# Editing a nanobody against RidA

The target is the enamine deaminase RidA from Actinomycetes.

Target sequence: MRNPTPVTSPAIGPAAGPYSPAVRVGDLLFVSGQGPFRPDGSQAGPTFHDQAEAVFDNIAALAAEAGTSLAHAVRIGCYLSTLAHFAEWNEACQRRLSAPHPARTTVPVALPGFDIEVDAVLWIPPASEDAASEDAAR

Starting nanobody, numbered sequentially along the chain: QVQLQESGGGLVQAGGSLRLSCAASGNTISTYRMGWYRQAPGKEREFVAGIYGGGANYADSVKGRFTISRDNAKNTVYLQMNSLKPEDTAVYYCAAWGGGEASGYWGQGTQVTVSS

Folding the sequences together gives this model.
Amino acid sequence: MRNPTPVTSPAIGPAAGPYSPAVRVGDLLFVSGQGPFRPDGSQAGPTFHDQAEAVFDNIAALAAEAGTSLAHAVRIGCYLSTLAHFAEWNEACQRRLSAPHPARTTVPVALPGFDIEVDAVLWIPPASEDAASEDAAR
Amino acid sequence: QVQLQESGGGLVQAGGSLRLSCAASGNTISTYRMGWYRQAPGKEREFVAGIYGGGANYADSVKGRFTISRDNAKNTVYLQMNSLKPEDTAVYYCAAWGGGEASGYWGQGTQVTVSS
């Protein structure tokens, strides 16, 4: 097993503390909880749809740095400000993720001024498959 | 990693004003979303104000009375608090979010006490 390697992206910006935006171990990418923040520091919204799109864009940017994509998500943890957003969360997953769907947890939590945070684990395929899988996920 | 230090708290009479400061070190705040939160005794920490990109947002309870601003040259965020009320009494915390992570980094807090 190769040593864990930190992964970051210009689109995500630098970590503010003792964490990595993502970590690669072998053929898996572990992605820290992403909020609905844009590369310029602004917060997406006000709608849940816009926030969820920004969260998935952040995960996708980290995925691209590791040679993978949202099509290869195998685990998703989602933290919602209220379960009133659950149906919209399902729509976001249908829009942005591919079958087979990742293992998933969705729970309500207090969030400071936004409605969604998501962490993930993605499979990193052999380099030639990533471009084809990203197209399929659209 | 960013470290945050709040200052400017104190005792003030209702109707008065205070200006809180949040000095950052370790990293430049211009790349982060910055915010102020507060926690009164026995209550949950609540959002007060946030500043990001070209915009700012406020909790309804402080809108029109509080103003958040930043000075990137001094690596400092401010909260100007006007028309203070006894219900504004709390420990005020500065927070920063970077790298897309939602958990953020927090200062130690500064006490604001508004007497009637």

All structures and binding effects described here are computed, not measured.

## Step 1: W97V, E101K

With W97V and E101K in CDR3, predicted affinity decreases. The edits shrink an aromatic side chain and reverse a charge, but neither version docks convincingly, so contacts offer no explanation. The starting nanobody remains the working design.

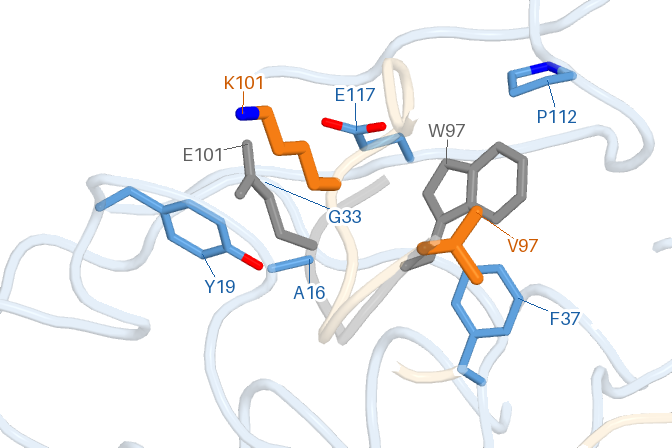
W97V and E101K with target Y19, F37 and E117, showing old side chains in gray, new ones in orange and target residues in blue. Throughout, dashed lines are the polar contacts of just the one model drawn; some don't hold up in repeat predictions, and the text doesn't count them.

## Step 2: Y32G, G53A

Y32G in CDR1 and G53A in CDR2 leave predicted affinity essentially unchanged. Removing a ring and adding a methyl group still yields no reliable pose, and the pair is dropped.

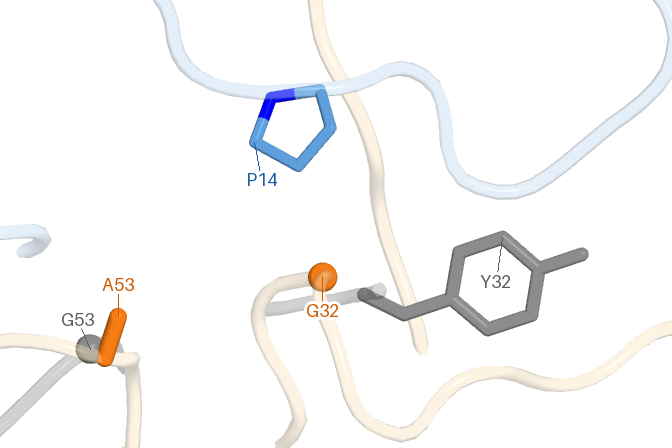
Y32G and G53A with target P14.

## Step 3: Y32K, R33Y, W97V, A102Q

Combining Y32K and R33Y in CDR1 with W97V and A102Q in CDR3 gives what is expected to be a weaker binder. CDR1's positive charge moves along by one position, but the docking stays too uncertain to interpret. None is kept.

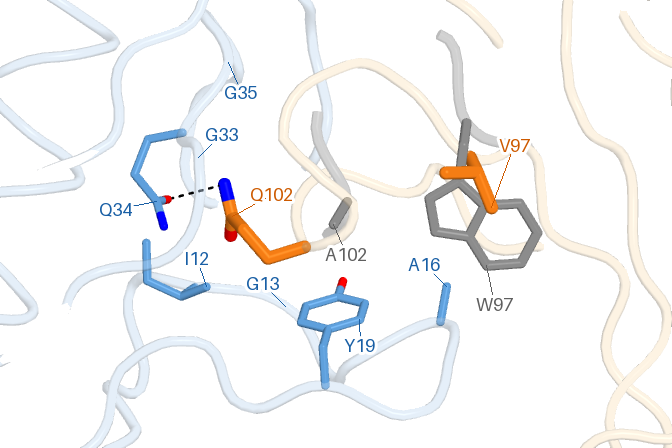
W97V and A102Q with target I12, Y19 and Q34.

## Step 4: T31D, Y32W, R33A, G53F

After T31D, Y32W and R33A in CDR1 and G53F in CDR2, predicted affinity falls. CDR1 turns acidic and both loops gain aromatic bulk, again without a credible binding mode. The working design stands.

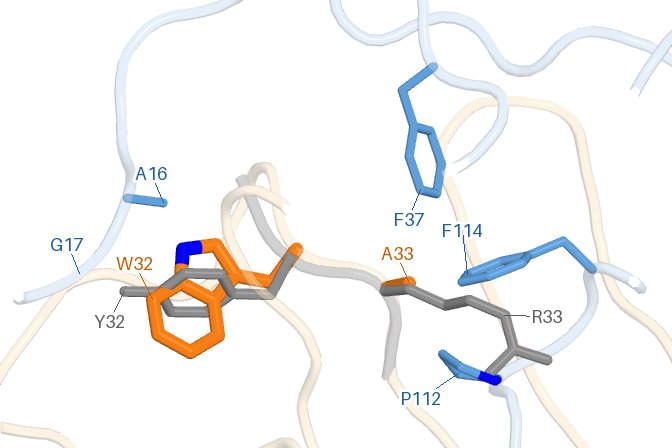
Y32W and R33A with target A16, F37 and F114.

## Step 5: T31L, G99L, G100D, E101Y

T31L in CDR1, together with G99L, G100D and E101Y in CDR3, lowers predicted affinity. Replacing glycines probably restricts CDR3, though there is no trustworthy pose to check this against. The set is discarded.

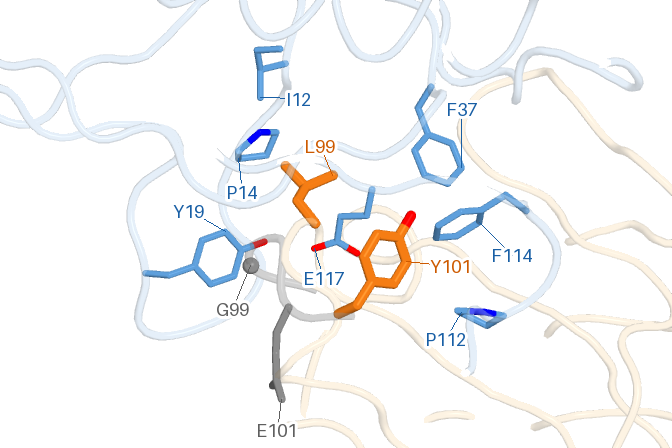
G99L and E101Y with target P14, Y19 and E117.

## Step 6: T31N, Y52G, W97I, E101S

With T31N in CDR1, Y52G in CDR2, and W97I and E101S in CDR3, the nanobody is expected to be a stronger binder.

A well-defined pose now appears. The binder's N31 rests on target P14, G52 grazes target G41, I97 lies against target F37, and S101 against target Y19. Isoleucine is a good nonpolar partner for a phenyl ring, and losing the binder's glutamate may avoid repulsion from target E117. The contributions cannot be separated, and all four edits enter the working design.

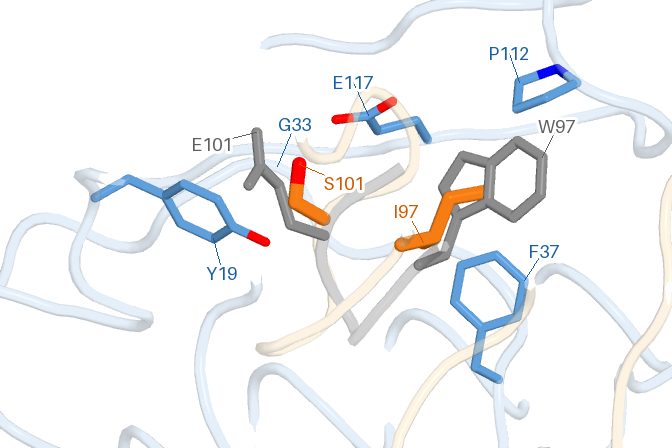
W97I and E101S with target Y19, F37 and E117.

## Step 7: Y32V, G53L

Predicted affinity increases with Y32V in CDR1 and G53L in CDR2.

Locally, this looks like a loss. The binder's Y32 lay against target P14 and A16 and hydrogen-bonded to the A15 backbone, whereas V32 only brushes P14 and A16. L53 trades the glycine's backbone bond to target G41 for light contact with P10, P39 and D40.

The gain may come from the binder's R33, which stops leaning on target F37, bonds to the backbones of F37 and I12, and settles against I12. Its guanidinium group is well suited to exposed loop carbonyls. Both edits carry forward.

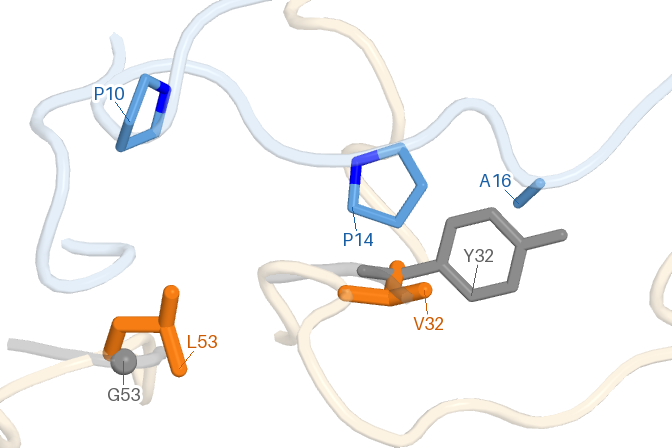
Y32V and G53L with target P10, P14 and A16.

## Step 8: G50A, G55I, I97Y, G100V

G50A and G55I in CDR2, with I97Y and G100V in CDR3, sharply reduce predicted affinity.

The defined pose disappears. The binder's G50 and G55 had skimmed target D40, I97 had met target F37, and G100 had sat near target I12, G33, Q34 and F37. Every edit adds bulk close to the target, so crowding is plausible. All are dropped.

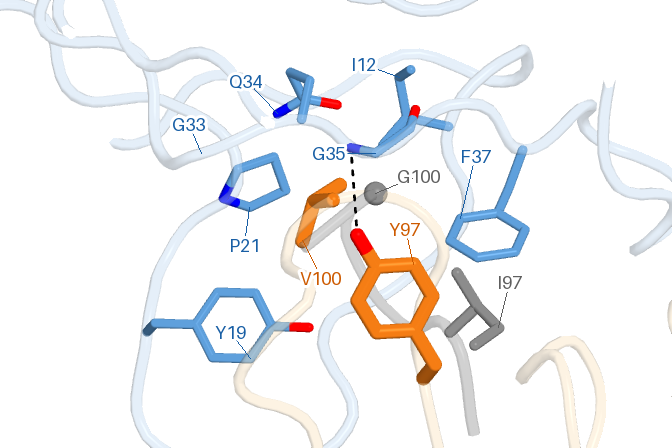
I97Y and G100V with target I12, Q34 and F37.

## Step 9: R33S, A102Q

The variant carrying R33S in CDR1 and A102Q in CDR3 is expected to be a weaker binder.

The binder's R33 bonded to the target backbone at I12, F37 and R38 and lay along I12, P39 and G41. Serine, probably too short to span these loops, retains only a glancing contact with G41. Position 102 shifts from target F114 and E117 to F37 and F114. The binder's V2 also leaves target A16, and its Y105 leaves target Y19. Neither edit is kept.

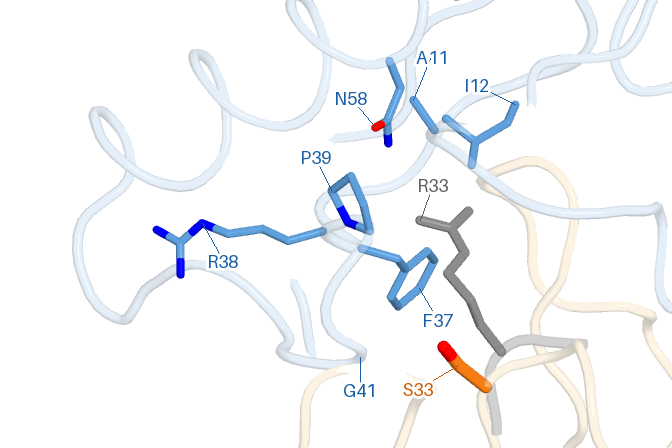
R33S with target I12, F37, R38 and G41.

## Step 10: L53I, G98L, G100V, S101D

Predicted affinity drops steeply with L53I in CDR2 and G98L, G100V and S101D in CDR3.

Some contacts look favorable: the binder's I53 meets target P10 and forms a backbone bond with P39, while L98 lies against target A15 and Y19. But the binder loses its backbone bonds from G98 to target Y19 and from G99 to target P14, and its R33 releases target I12. V100 just reaches target E117, and D101 has no lasting contact, perhaps repelled by that glutamate. The added packing apparently cannot compensate, and the working design is retained.

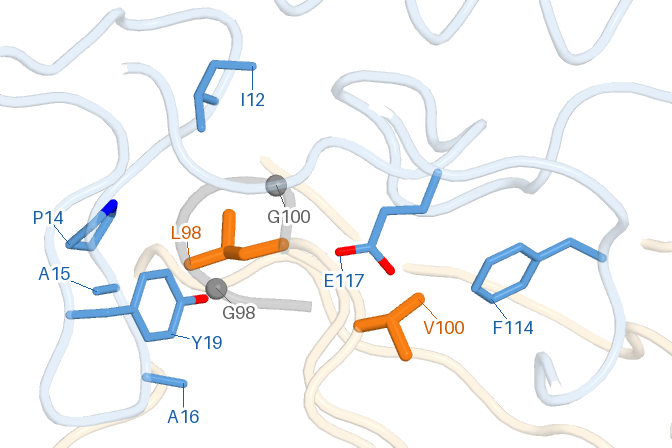
G98L and G100V with target A15, Y19 and E117.

## Step 11: G50K, I51N, G52V, G98M

G50K, I51N and G52V in CDR2, plus G98M in CDR3, are expected to make a much weaker binder.

No dependable pose survives. The binder's G50 and I51 had been near target D40 and G41, while G52 and G98 had used their backbones to bond to target D40 and Y19, respectively. Such close approaches may leave little room for side chains at the glycines. The edits are set aside.

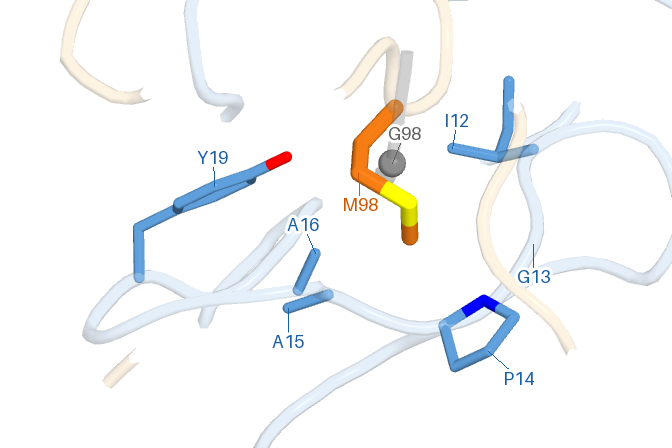
G98M with target P14, A15 and Y19.

## Step 12: N31T, I51M, A102F, Y105L

N31T in CDR1, I51M in CDR2, and A102F and Y105L in CDR3 bring a large decrease in predicted affinity.

The binder's F102 finds nonpolar partners in target F37, P112 and F114, its S101 bonds to target Y19, and its S103 meets target A16. However, L105 loses the tyrosine's hold on target A16, G17 and Y19. Among the other binder residues, T31 loosens from target P14, M51 makes no stable contact, V2 leaves target A16, and R33 no longer rests on target I12. These losses seem to outweigh the gains, and nothing carries forward.

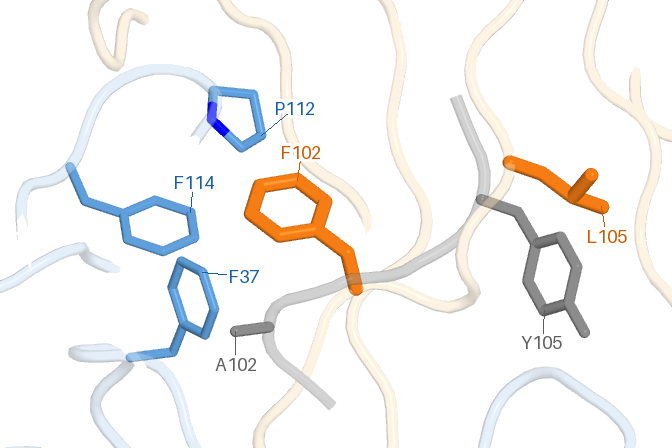
A102F and Y105L with target F37, P112 and F114.

## Step 13: S30E, I51M, G54L, A56T

With S30E in CDR1 and I51M, G54L and A56T in CDR2, predicted affinity rises.

The binder's G54 had no consistent partner, but L54 covers target P10, A11 and P39, a nonpolar patch that suits leucine. M51 now forms a backbone bond with target D40. It made none in step 12, so its role seems to depend on the surrounding edits. E30 comes just within reach of target P14, and T56, like the alanine, only skims target D40.

The binder's framework residues Y37 and F47 lose target Q43, and its R33 lifts off target G41. The new leucine packing is a likely benefit, though it is not tested alone. All four edits join the working design.

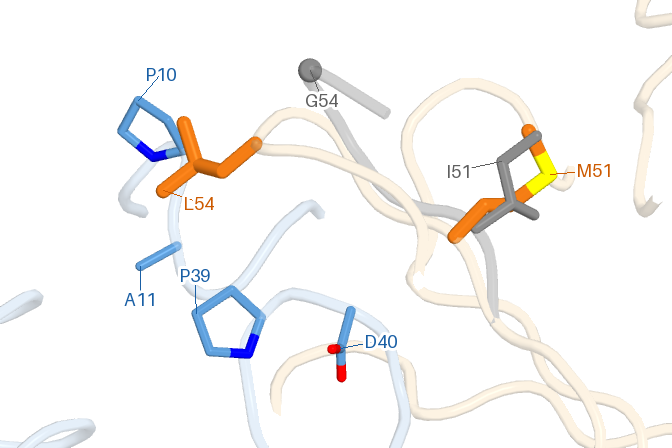
G54L and I51M with target P10, A11, P39 and D40.

## Step 14: L54F, G99L, G100S, Y105F

L54F in CDR2, with G99L, G100S and Y105F in CDR3, cuts predicted affinity severely.

The docking becomes unreliable, leaving no assurance of L54's patch or Y105's contacts with target A16 and Y19. The binder's G99 had bonded through its backbone to target P14 and Q34, and G100 had approached target Y19, G33 and Q34. Again the CDR3 glycines look hard to replace, although the aromatic edits could share the cost. The set is dropped.

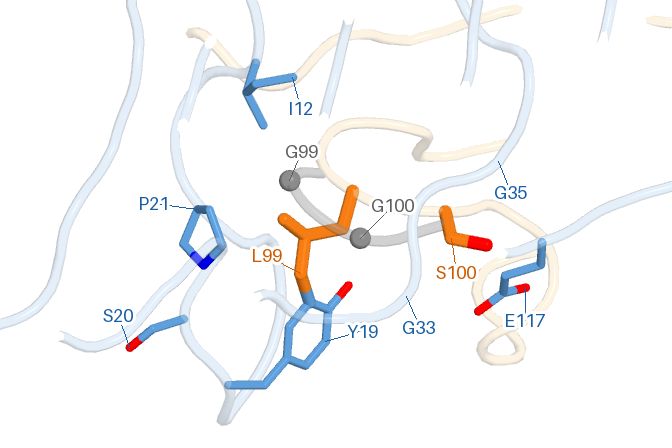
G99L and G100S with target I12, Y19 and G33.

## Step 15: R33M, I97V, S101L, Y105W

With R33M in CDR1 and I97V, S101L and Y105W in CDR3, the nanobody is expected to be a far weaker binder.

The binder's M33 lightly touches much of the surface arginine held, but its side chain cannot donate hydrogen bonds. L101 rests on target Y19, giving up the bonds that S101 makes in the working design to the target's G35 backbone and E117. V97 still meets target F37, and W105 keeps target Y19 while exchanging A16 for G17. The binder's G99 also loses its bond to target P14. Lost hydrogen bonding is the likeliest explanation, and the edits are not kept.

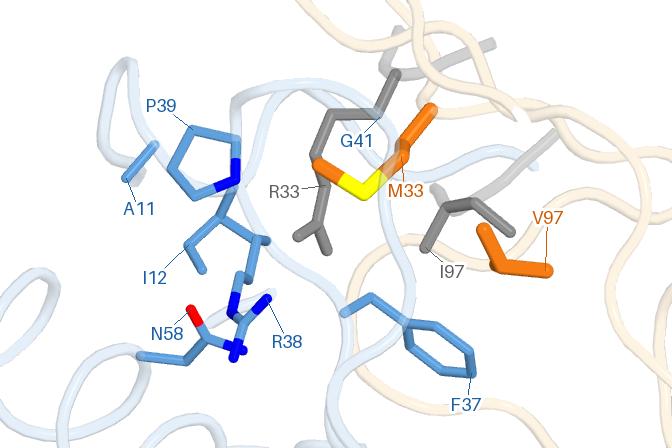
R33M and I97V with target I12, F37, R38 and P39.

## The resulting design

The best design is that of step 13, which includes the edits of steps 6 and 7. It has a well-defined modelled interface and far higher predicted affinity than the starting nanobody.

Final sequence: QVQLQESGGGLVQAGGSLRLSCAASGNTIENVRMGWYRQAPGKEREFVAGMGLLGTNYADSVKGRFTISRDNAKNTVYLQMNSLKPEDTAVYYCAAIGGGSASGYWGQGTQVTVSS

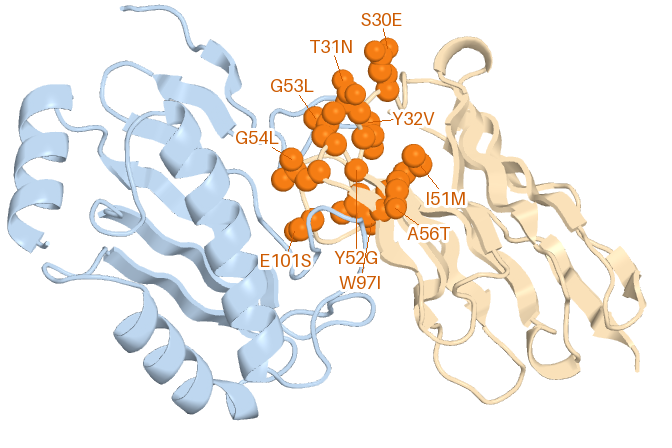
The whole final complex, with the target pale blue, the binder pale orange and side chains that differ from the start as orange spheres.

## What this target wants from a binder

RidA presents mostly loops, and the predictions favor hydrogen bonds to their exposed backbone. On the binder, that means arginine at 33, reaching target I12, F37 and R38, and a small hydroxyl side chain at 101, bridging target G35 and E117. Glycines at 98–100 appear to let CDR3 approach target P14, Y19 and Q34 closely.

Around these, the predictions favor moderate nonpolar side chains: the binder's I97 on target F37, and its L53 and L54 on the patch around target P10. The binder's N31 and V32 cover target P14, its V2 and Y105 flank target A16, and its M51 backbone and N57 bond to target D40.

They disfavor replacing the binder's R33 or Y105, putting a charged or bulky residue at 101, and filling its glycines at 50 and 98–100. Since every edit was made alongside others, these preferences remain inferences. In these models, extra hydrophobic contact does not pay when it displaces the hydrogen-bond network.